User: The target is the HTH crp-type domain-containing protein from Lactobacillus.

Target sequence: MISKIVTSIPVTYDTFHKPGLNMIQCLILQLINTYDDGIGTEVSNKVIANFFSISTRTVSRSISKLEKLKYISTIYDRNKAIRIIHVLEEE

Starting antibody Fv, numbered sequentially along each chain: VH: EVKLDETGGGLVQPGRPMKLSCVASGFTFRKLNMNWVRQSPEKGLEWVAQIKNKANNYETYYSDSVKGRFTISRDDSKSSVYLQMNNLRVEDMGIYYCTGPGQFFSYWGQGTSVTVSS VL: DVVMTQTPLSLPVSLGDQASISCRSSQSLLGPDGNTYLRWYLQKPGQSPKVLIYKASNRASGVPDRFSGSGSGTDFTLKISRVEAEDLGVYFCSQSLNYPYTFGGGTKLEIK

Predicted starting complex, target first:
Amino acid sequence: MISKIVTSIPVTYDTFHKPGLNMIQCLILQLINTYDDGIGTEVSNKVIANFFSISTRTVSRSISKLEKLKYISTIYDRNKAIRIIHVLEEE
Amino acid sequence: EVKLDETGGGLVQPGRPMKLSCVASGFTFRKLNMNWVRQSPEKGLEWVAQIKNKANNYETYYSDSVKGRFTISRDDSKSSVYLQMNNLRVEDMGIYYCTGPGQFFSYWGQGTSVTVSS
Amino acid sequence: DVVMTQTPLSLPVSLGDQASISCRSSQSLLGPDGNTYLRWYLQKPGQSPKVLIYKASNRASGVPDRFSGSGSGTDFTLKISRVEAEDLGVYFCSQSLNYPYTFGGGTKLEIK
Repeated sequence: MISKIVTSIPVTYDTFHKPGLNMIQCLILQLINTYDDGIGTEVSNKVIANFFSISTRTVSRSISKLEKLKYISTIYDRNKAIRIIHVLEEE
Repeated sequence: EVKLDETGGGLVQPGRPMKLSCVASGFTFRKLNMNWVRQSPEKGLEWVAQIKNKANNYETYYSDSVKGRFTISRDDSKSSVYLQMNNLRVEDMGIYYCTGPGQFFSYWGQGTSVTVSS
Repeated sequence: DVVMTQTPLSLPVSLGDQASISCRSSQSLLGPDGNTYLRWYLQKPGQSPKVLIYKASNRASGVPDRFSGSGSGTDFTLKISRVEAEDLGVYFCSQSLNYPYTFGGGTKLEIK
């Protein structure tokens, strides 16, 4: 039984057909979706990088692209040194 | 302000079904993973079931004590989550709460009472 | 299943006292994301549970700073620095790292 530990992600045709994103960016978005339980997620670039076996630099660039294209938004709580990622609705 | 309002409880005989409903207001319901939790004097607080949001394919999870008898479902257009309870047993009685997700939440409804008695 | 064990079962206090409640889990609650999936709830008489502390140590919105949570791994503590009448009720810990989500048996905070 799986809870907050994410070891797999669901994928569909729609997962890979997001305008403006390449394949790894689509997959990163879907992993963020899996972590976001409706109130955002604190998932780190290191966790994402480890999941896909990619560099944290690639993750950081992908997060920036996702935010620029309005697939996500980020909130940084400087007092607690945490980042919260919210998946945005398409449209 | 987020509000959760459970309904549908009452008195039911063993072996009979009952359906609980929970309506959410004041928040974007469709993104929330939703849970049912019950409370009885003898077992305390006990998680019953969860349904995930659309991004997670509406996947469902159940405690072993209710698998095969209970079904959680949702209707995002009505901001509602449901618990269909079949073949009710005396050990299922208690107060049933609808709860929201995680880290920042105090989303519990006021509960609906389920009494299972012959 | 992750077993959550609370002590004490009952904690009589005078108003203004400090109170300390212990919760122990049968497995670590540290997730792969670095978060600890331990929450504290208060259930006042006639009410549903209300979250006080999440991620072991973070106060939920609107919770007074006299409430503090600490601990890591499997051993957690909730402290109330100066108990007020509104703090009376039953305190529960819970974990949400692994299904099934599980709760402690509760600690009743009551007046001597």

Advisor: Every structure described here, and every gain, loss or neutral result, is a computational estimate rather than a measurement.

User: What happens with R to Y at VH position 30, P to M at VL position 32 and Y to R at VL position 37?

Advisor: The modelled interaction gets weaker, so the starting design remains the reference. There, VH R30 forms a salt bridge with target E89, while VL P32 and Y37 rest against target I5 and K4, respectively. Tyrosine cannot keep that charge pairing, but the mutant cannot be placed reliably, leaving the cause uncertain.

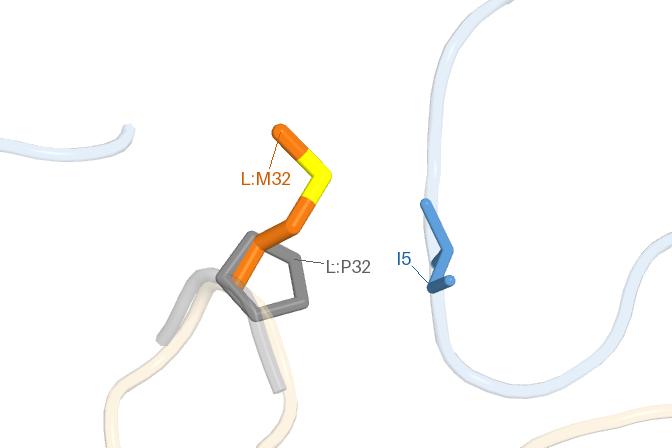
P to M at VL position 32, overlaid on the earlier pose near target I5, with the old side chain gray, the new one orange and the target blue. Each close-up shows one of several predicted models, with close polar atoms joined by dashes; the text follows the consensus of the predictions, so the two can differ.

User: What about A to L at position 55, P to N at 101 and Q to Y at 103, all in VH?

Advisor: The modelled interface deteriorates, and the changes are dropped. In the reference, VH A55 lies against target N33, VH P101 against target D37 and I39, and VH Q103 against that same isoleucine. Larger side chains might crowd these spots, though the mutant's placement is too uncertain to tell.

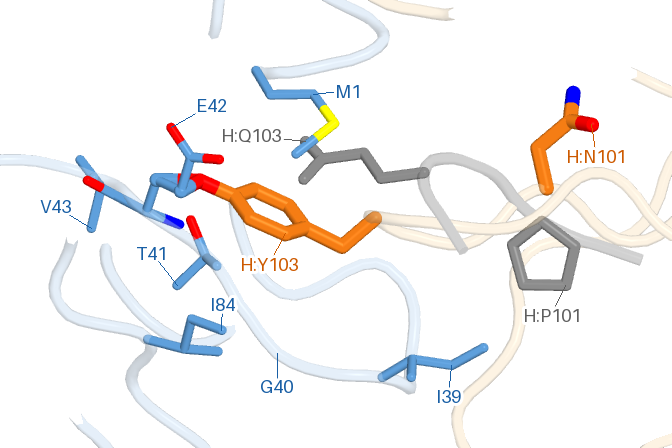
Q to Y at VH position 103 and P to N at 101, with target I39, E42 and I84.

User: And N to T at VL position 35?

Advisor: The modelled interface improves, making this mutant the reference. Both side chains only graze target E42. A hydrogen bond appears elsewhere, between VH N56 and target T34, but the local contacts do not explain the gain.

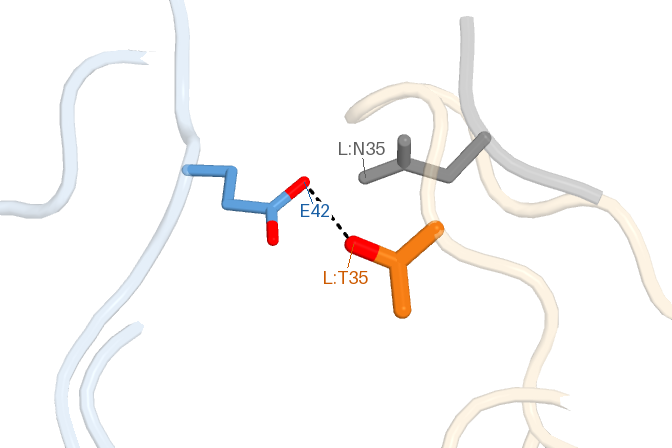
N to T at VL position 35, beside target E42.

User: What does P to S at VL position 32 do?

Advisor: It weakens the modelled interaction, so proline stays. Its ring sits against target K4 and I5, and may also stiffen the first VL binding loop. Serine could give up both benefits in this background, but there is no dependable structure of the mutant to check.

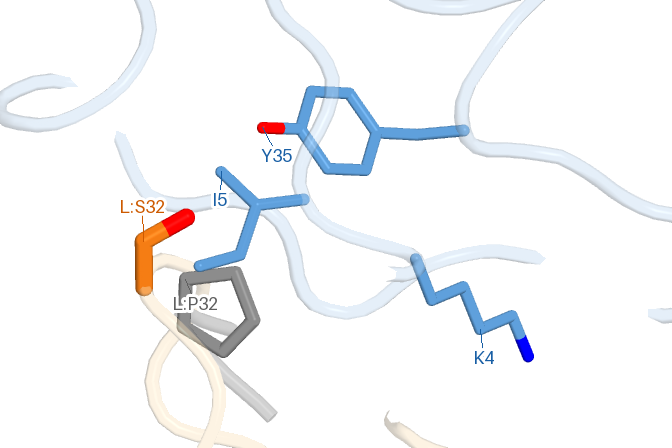
P to S at VL position 32, with target K4, I5 and Y35.

User: How does L to F at VL position 97 fare?

Advisor: The modelled interaction is about as strong as before, and the reference stands. Phenylalanine keeps the contact and backbone hydrogen bond with target K4 and reaches target I5, but one backbone bond to target S3 goes. These effects may cancel.

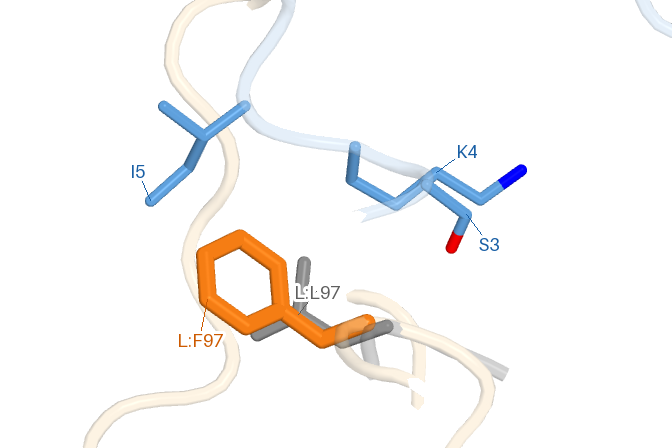
L to F at VL position 97, with target S3, K4 and I5.

User: Suppose T to S at VH position 28 joins P to S at VL position 32 and L to F at VL position 97?

Advisor: Together they strengthen the modelled interaction, and all three enter the reference. VH S28 hydrogen-bonds to target E89, where threonine had no consistent contact. VL S32 bonds to the backbone of target K4 and V6 and to target Y35, while VL F97 lies against target K4 and I5. The bond from VH N56 to target T34 is lost.

Unlike proline, serine offers a backbone NH and a hydroxyl, both suited to an exposed stretch of target backbone. Yet neither VL change helps alone, so the gain could come from VH S28 or from the combination.

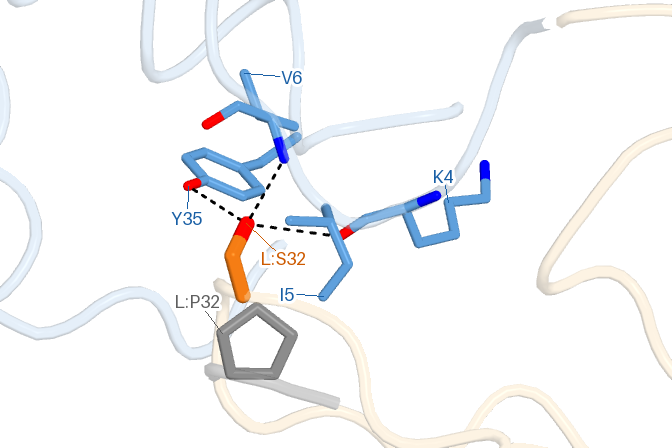
P to S at VL position 32, with target K4, I5, V6 and Y35.

User: What follows from L to I at position 30 and N to S at 98, both in VL?

Advisor: The modelled interface improves, and both are carried forward. VL position 30 still only brushes target I5, and VL position 98 still meets target S3. Neighbouring VL F97 now touches target S3 too, perhaps because the loop settles closer, but neither change can be credited separately.

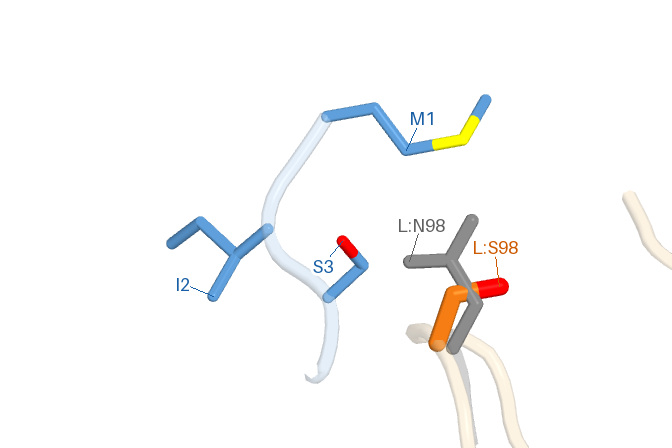
N to S at VL position 98, with target M1, I2 and S3.

User: And N to Q at VH position 57?

Advisor: The modelled interaction is essentially unchanged, so asparagine is retained. The longer glutamine turns a glancing contact with target P10 and T12 into a closer fit, and VL K55 reaches target I39. However, VH L32 loses touch with target G38, which may offset this.

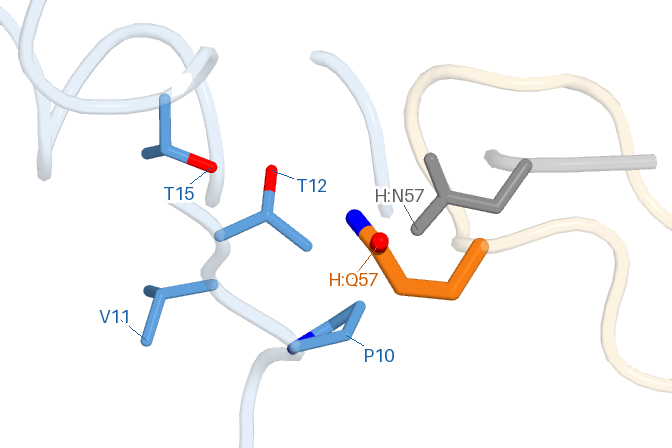
N to Q at VH position 57, with target P10, V11, T12 and T15.

User: What about Y to F at VL position 99?

Advisor: The modelled interaction gets much weaker, and the reference keeps tyrosine. Both residues lie against target I2 and share a backbone hydrogen bond with it, and VH Q103 even gains contact with target K4. Only a hydroxyl is removed, and the contacts do not account for so large a drop.

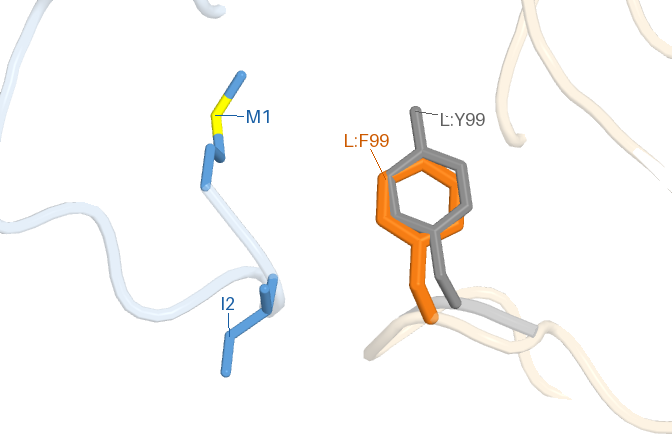
Y to F at VL position 99, with target M1 and I2.

User: How about F to Q at VL position 97?

Advisor: The modelled interface deteriorates, so phenylalanine stays. Glutamine preserves the backbone bond to target K4 but loses the ring's fit against target S3, K4 and I5. VL S98 also parts from target S3, and VL Y99 loses its backbone bond to target I2. This suggests that a bulky hydrophobic residue helps seat the whole loop.

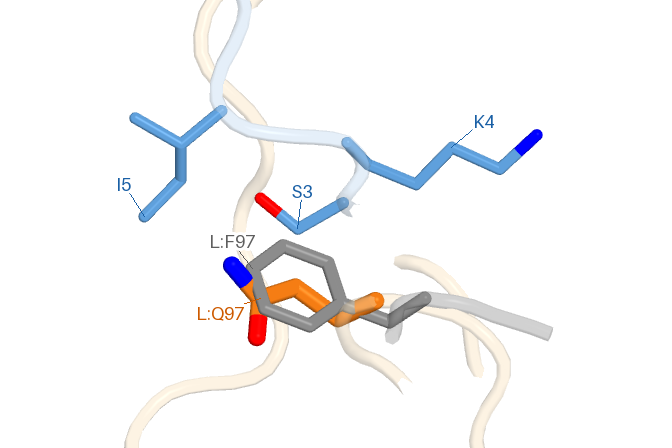
F to Q at VL position 97, with target S3, K4 and I5.

User: What if VL takes Y to D at position 37, F to E at 97 and S to A at 98?

Advisor: This mutant has a weaker modelled interaction and is set aside. VL position 37 trades a ring resting on target K4 for a negative charge near target D37, a likely repulsion. VL E97 keeps only the backbone bond to target K4, and VL A98 scarcely reaches target S3. Any of these could contribute, and new contacts elsewhere with target T34 and E42 apparently do not compensate.

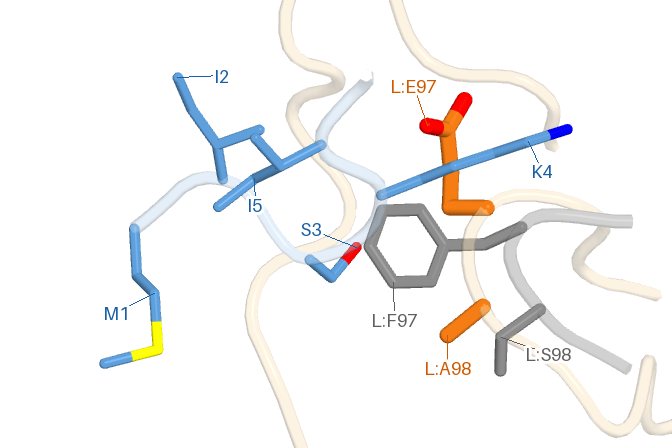
F to E at VL position 97 and S to A at 98, with target M1 through I5.

User: And N to Q at VH position 33?

Advisor: The modelled interface holds roughly steady, and the change is not adopted. Either amide lies against target D37, so the extra methylene seems to add nothing useful.

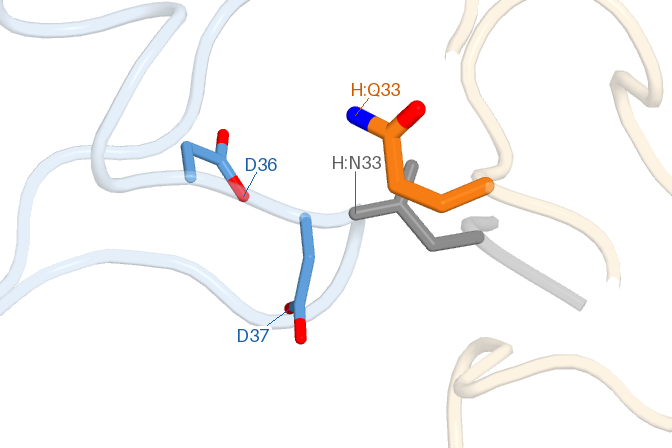
N to Q at VH position 33, with target D36 and D37.

User: What does N to E at VH position 53 do?

Advisor: The modelled interface deteriorates sharply, leaving the reference as it is. Asparagine only skims target D36, and glutamate only skims target N33, but the neighbours suffer. VH A55 and N56 lose their contacts with target N33, and VH P101 comes away from target D37. A negative charge near the target's acidic D36 and D37 may push this region apart.

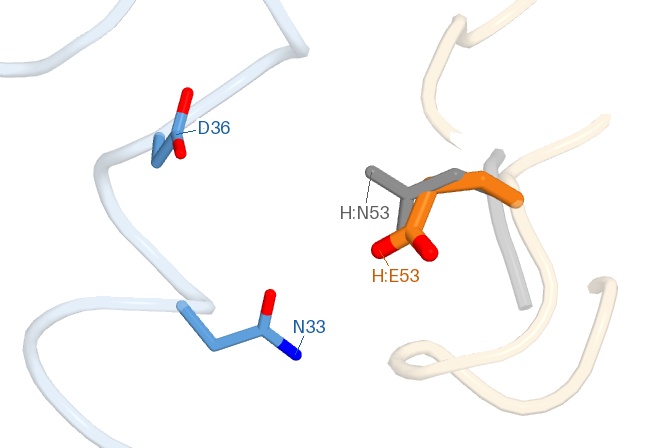
N to E at VH position 53, with target N33 and D36.

User: How about P to L at VH position 101, with F to E at VL position 97 and Y to L at VL position 99?

Advisor: The modelled interaction becomes far weaker, and none is kept. VH L101 makes no lasting contact where proline met target D37 and I39. VL E97 hydrogen-bonds to target S3, K4 and I5 but lacks the ring's hydrophobic fit against that isoleucine. VL L99 preserves the contacts with target I2, while VL N58 loses its bond to target K80. The added hydrogen bonds do not rescue this mutant, and no single change can be blamed.

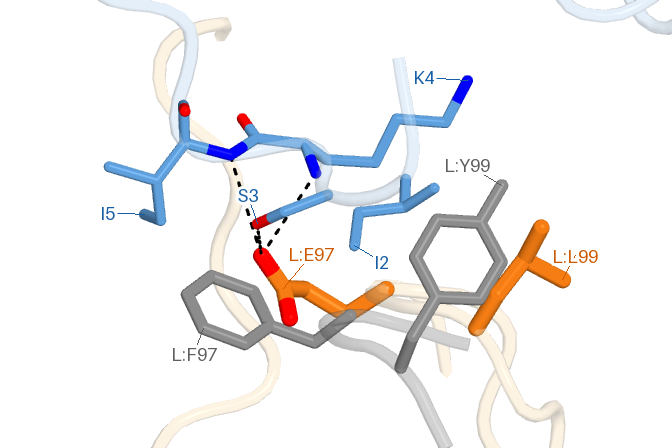
F to E at VL position 97 and Y to L at 99, with target I2 through I5.

User: And P to T at VH position 101, with F to L at VL position 97 and S to N at VL position 98?

Advisor: The modelled interface deteriorates greatly, so the reference holds. VH T101 only grazes target D37 and G38, losing proline's closer fit. The VL changes restore the starting residues, and their only firm contact is now with target K4. VL Y54 and K55 reach target I39, but the lysine loses its salt bridge to target E42. The decline may reflect loosening in both chains.

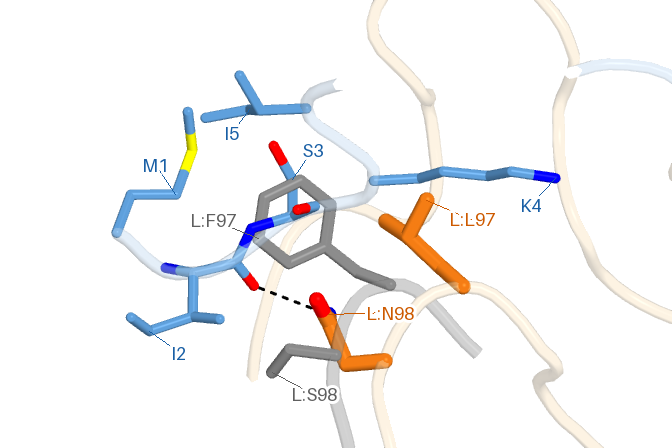
F to L at VL position 97 and S to N at 98, with target M1 through I5.

User: What happens with P to N at VH position 101, S to G at VL position 32 and Y to F at VL position 99?

Advisor: The modelled interaction gets stronger, and this mutant becomes the reference. VH N101 sits more loosely by target D37 than proline did. VL G32 keeps the backbone bond to target K4 but gives up target I5, V6 and Y35, while VL F99 holds target I2 as tyrosine did. VL K55 gains contact with target I39, and VH L32 leaves target G38.

These contacts do not explain the improvement. Since VL F99 alone is strongly unfavorable, its effect seems to depend on the accompanying changes.

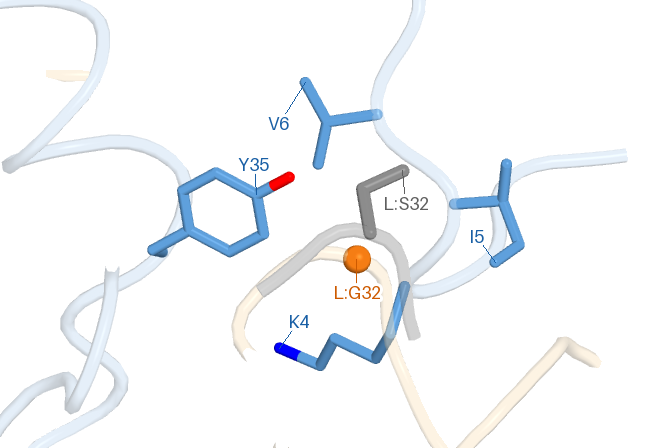
S to G at VL position 32, with target K4, I5, V6 and Y35.

User: And T to G at VL position 35?

Advisor: The modelled interface improves, and the change is kept. The position remains at the fringe of target E42, but VL K55 gains a hydrogen bond to the backbone of target G40. Glycine may give nearby residues room to adjust, which would make the benefit indirect.

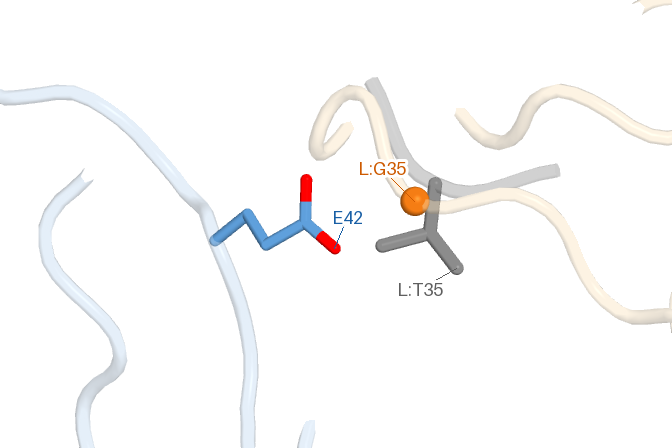
T to G at VL position 35, beside target E42.

User: Which design comes out best overall?

Advisor: That last mutant does. Its modelled interaction is far stronger than the starting design's, and its interface is predicted with confidence. It carries VH S28 and N101, with VL I30, G32, G35, F97, S98 and F99.

Final design: VH: EVKLDETGGGLVQPGRPMKLSCVASGFSFRKLNMNWVRQSPEKGLEWVAQIKNKANNYETYYSDSVKGRFTISRDDSKSSVYLQMNNLRVEDMGIYYCTGNGQFFSYWGQGTSVTVSS VL: DVVMTQTPLSLPVSLGDQASISCRSSQSLIGGDGGTYLRWYLQKPGQSPKVLIYKASNRASGVPDRFSGSGSGTDFTLKISRVEAEDLGVYFCSQSFSFPYTFGGGTKLEIK

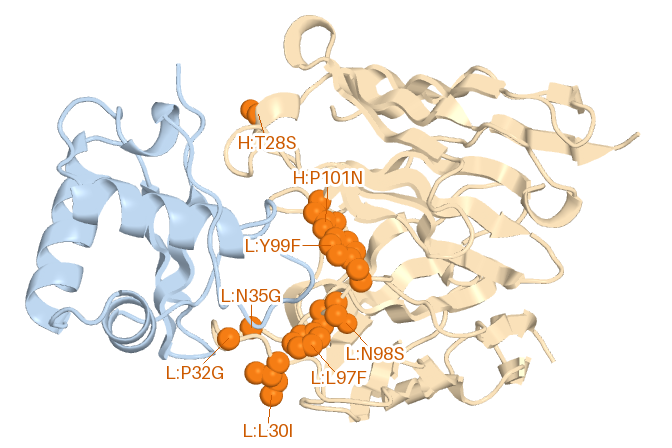
The whole final complex, with the target pale blue, the binder pale orange and side chains that differ from the start as orange spheres.

User: What does this target want from a binder?

Advisor: The predictions favor backbone pairing with the target's N-terminal stretch, supported by hydrophobic side chains. VL G32 and F97 bond to target K4, and VL F99 to target I2. VL position 97 suits a bulky nonpolar residue, and the VL Y37 ring flanks target K4. Small residues fit at VL position 35 and, in the right combinations, at VL positions 32 and 98.

Elsewhere, they favor positive charges facing target acids, with VH R30 at target E89 and VL K55 at target E42. Short polar side chains add hydrogen bonds: VH S28 to target E89, VH N56 to target N33, VL D33 to target T41, and VL S57 and N58 to target K80.

They disfavor acidic residues near target D36 and D37, most clearly at VH position 53, and polar replacements at VL position 97. Changes at VH position 101 and VL positions 32 and 99 are best judged in combination, because the same residue can appear in both weaker and stronger modelled interfaces.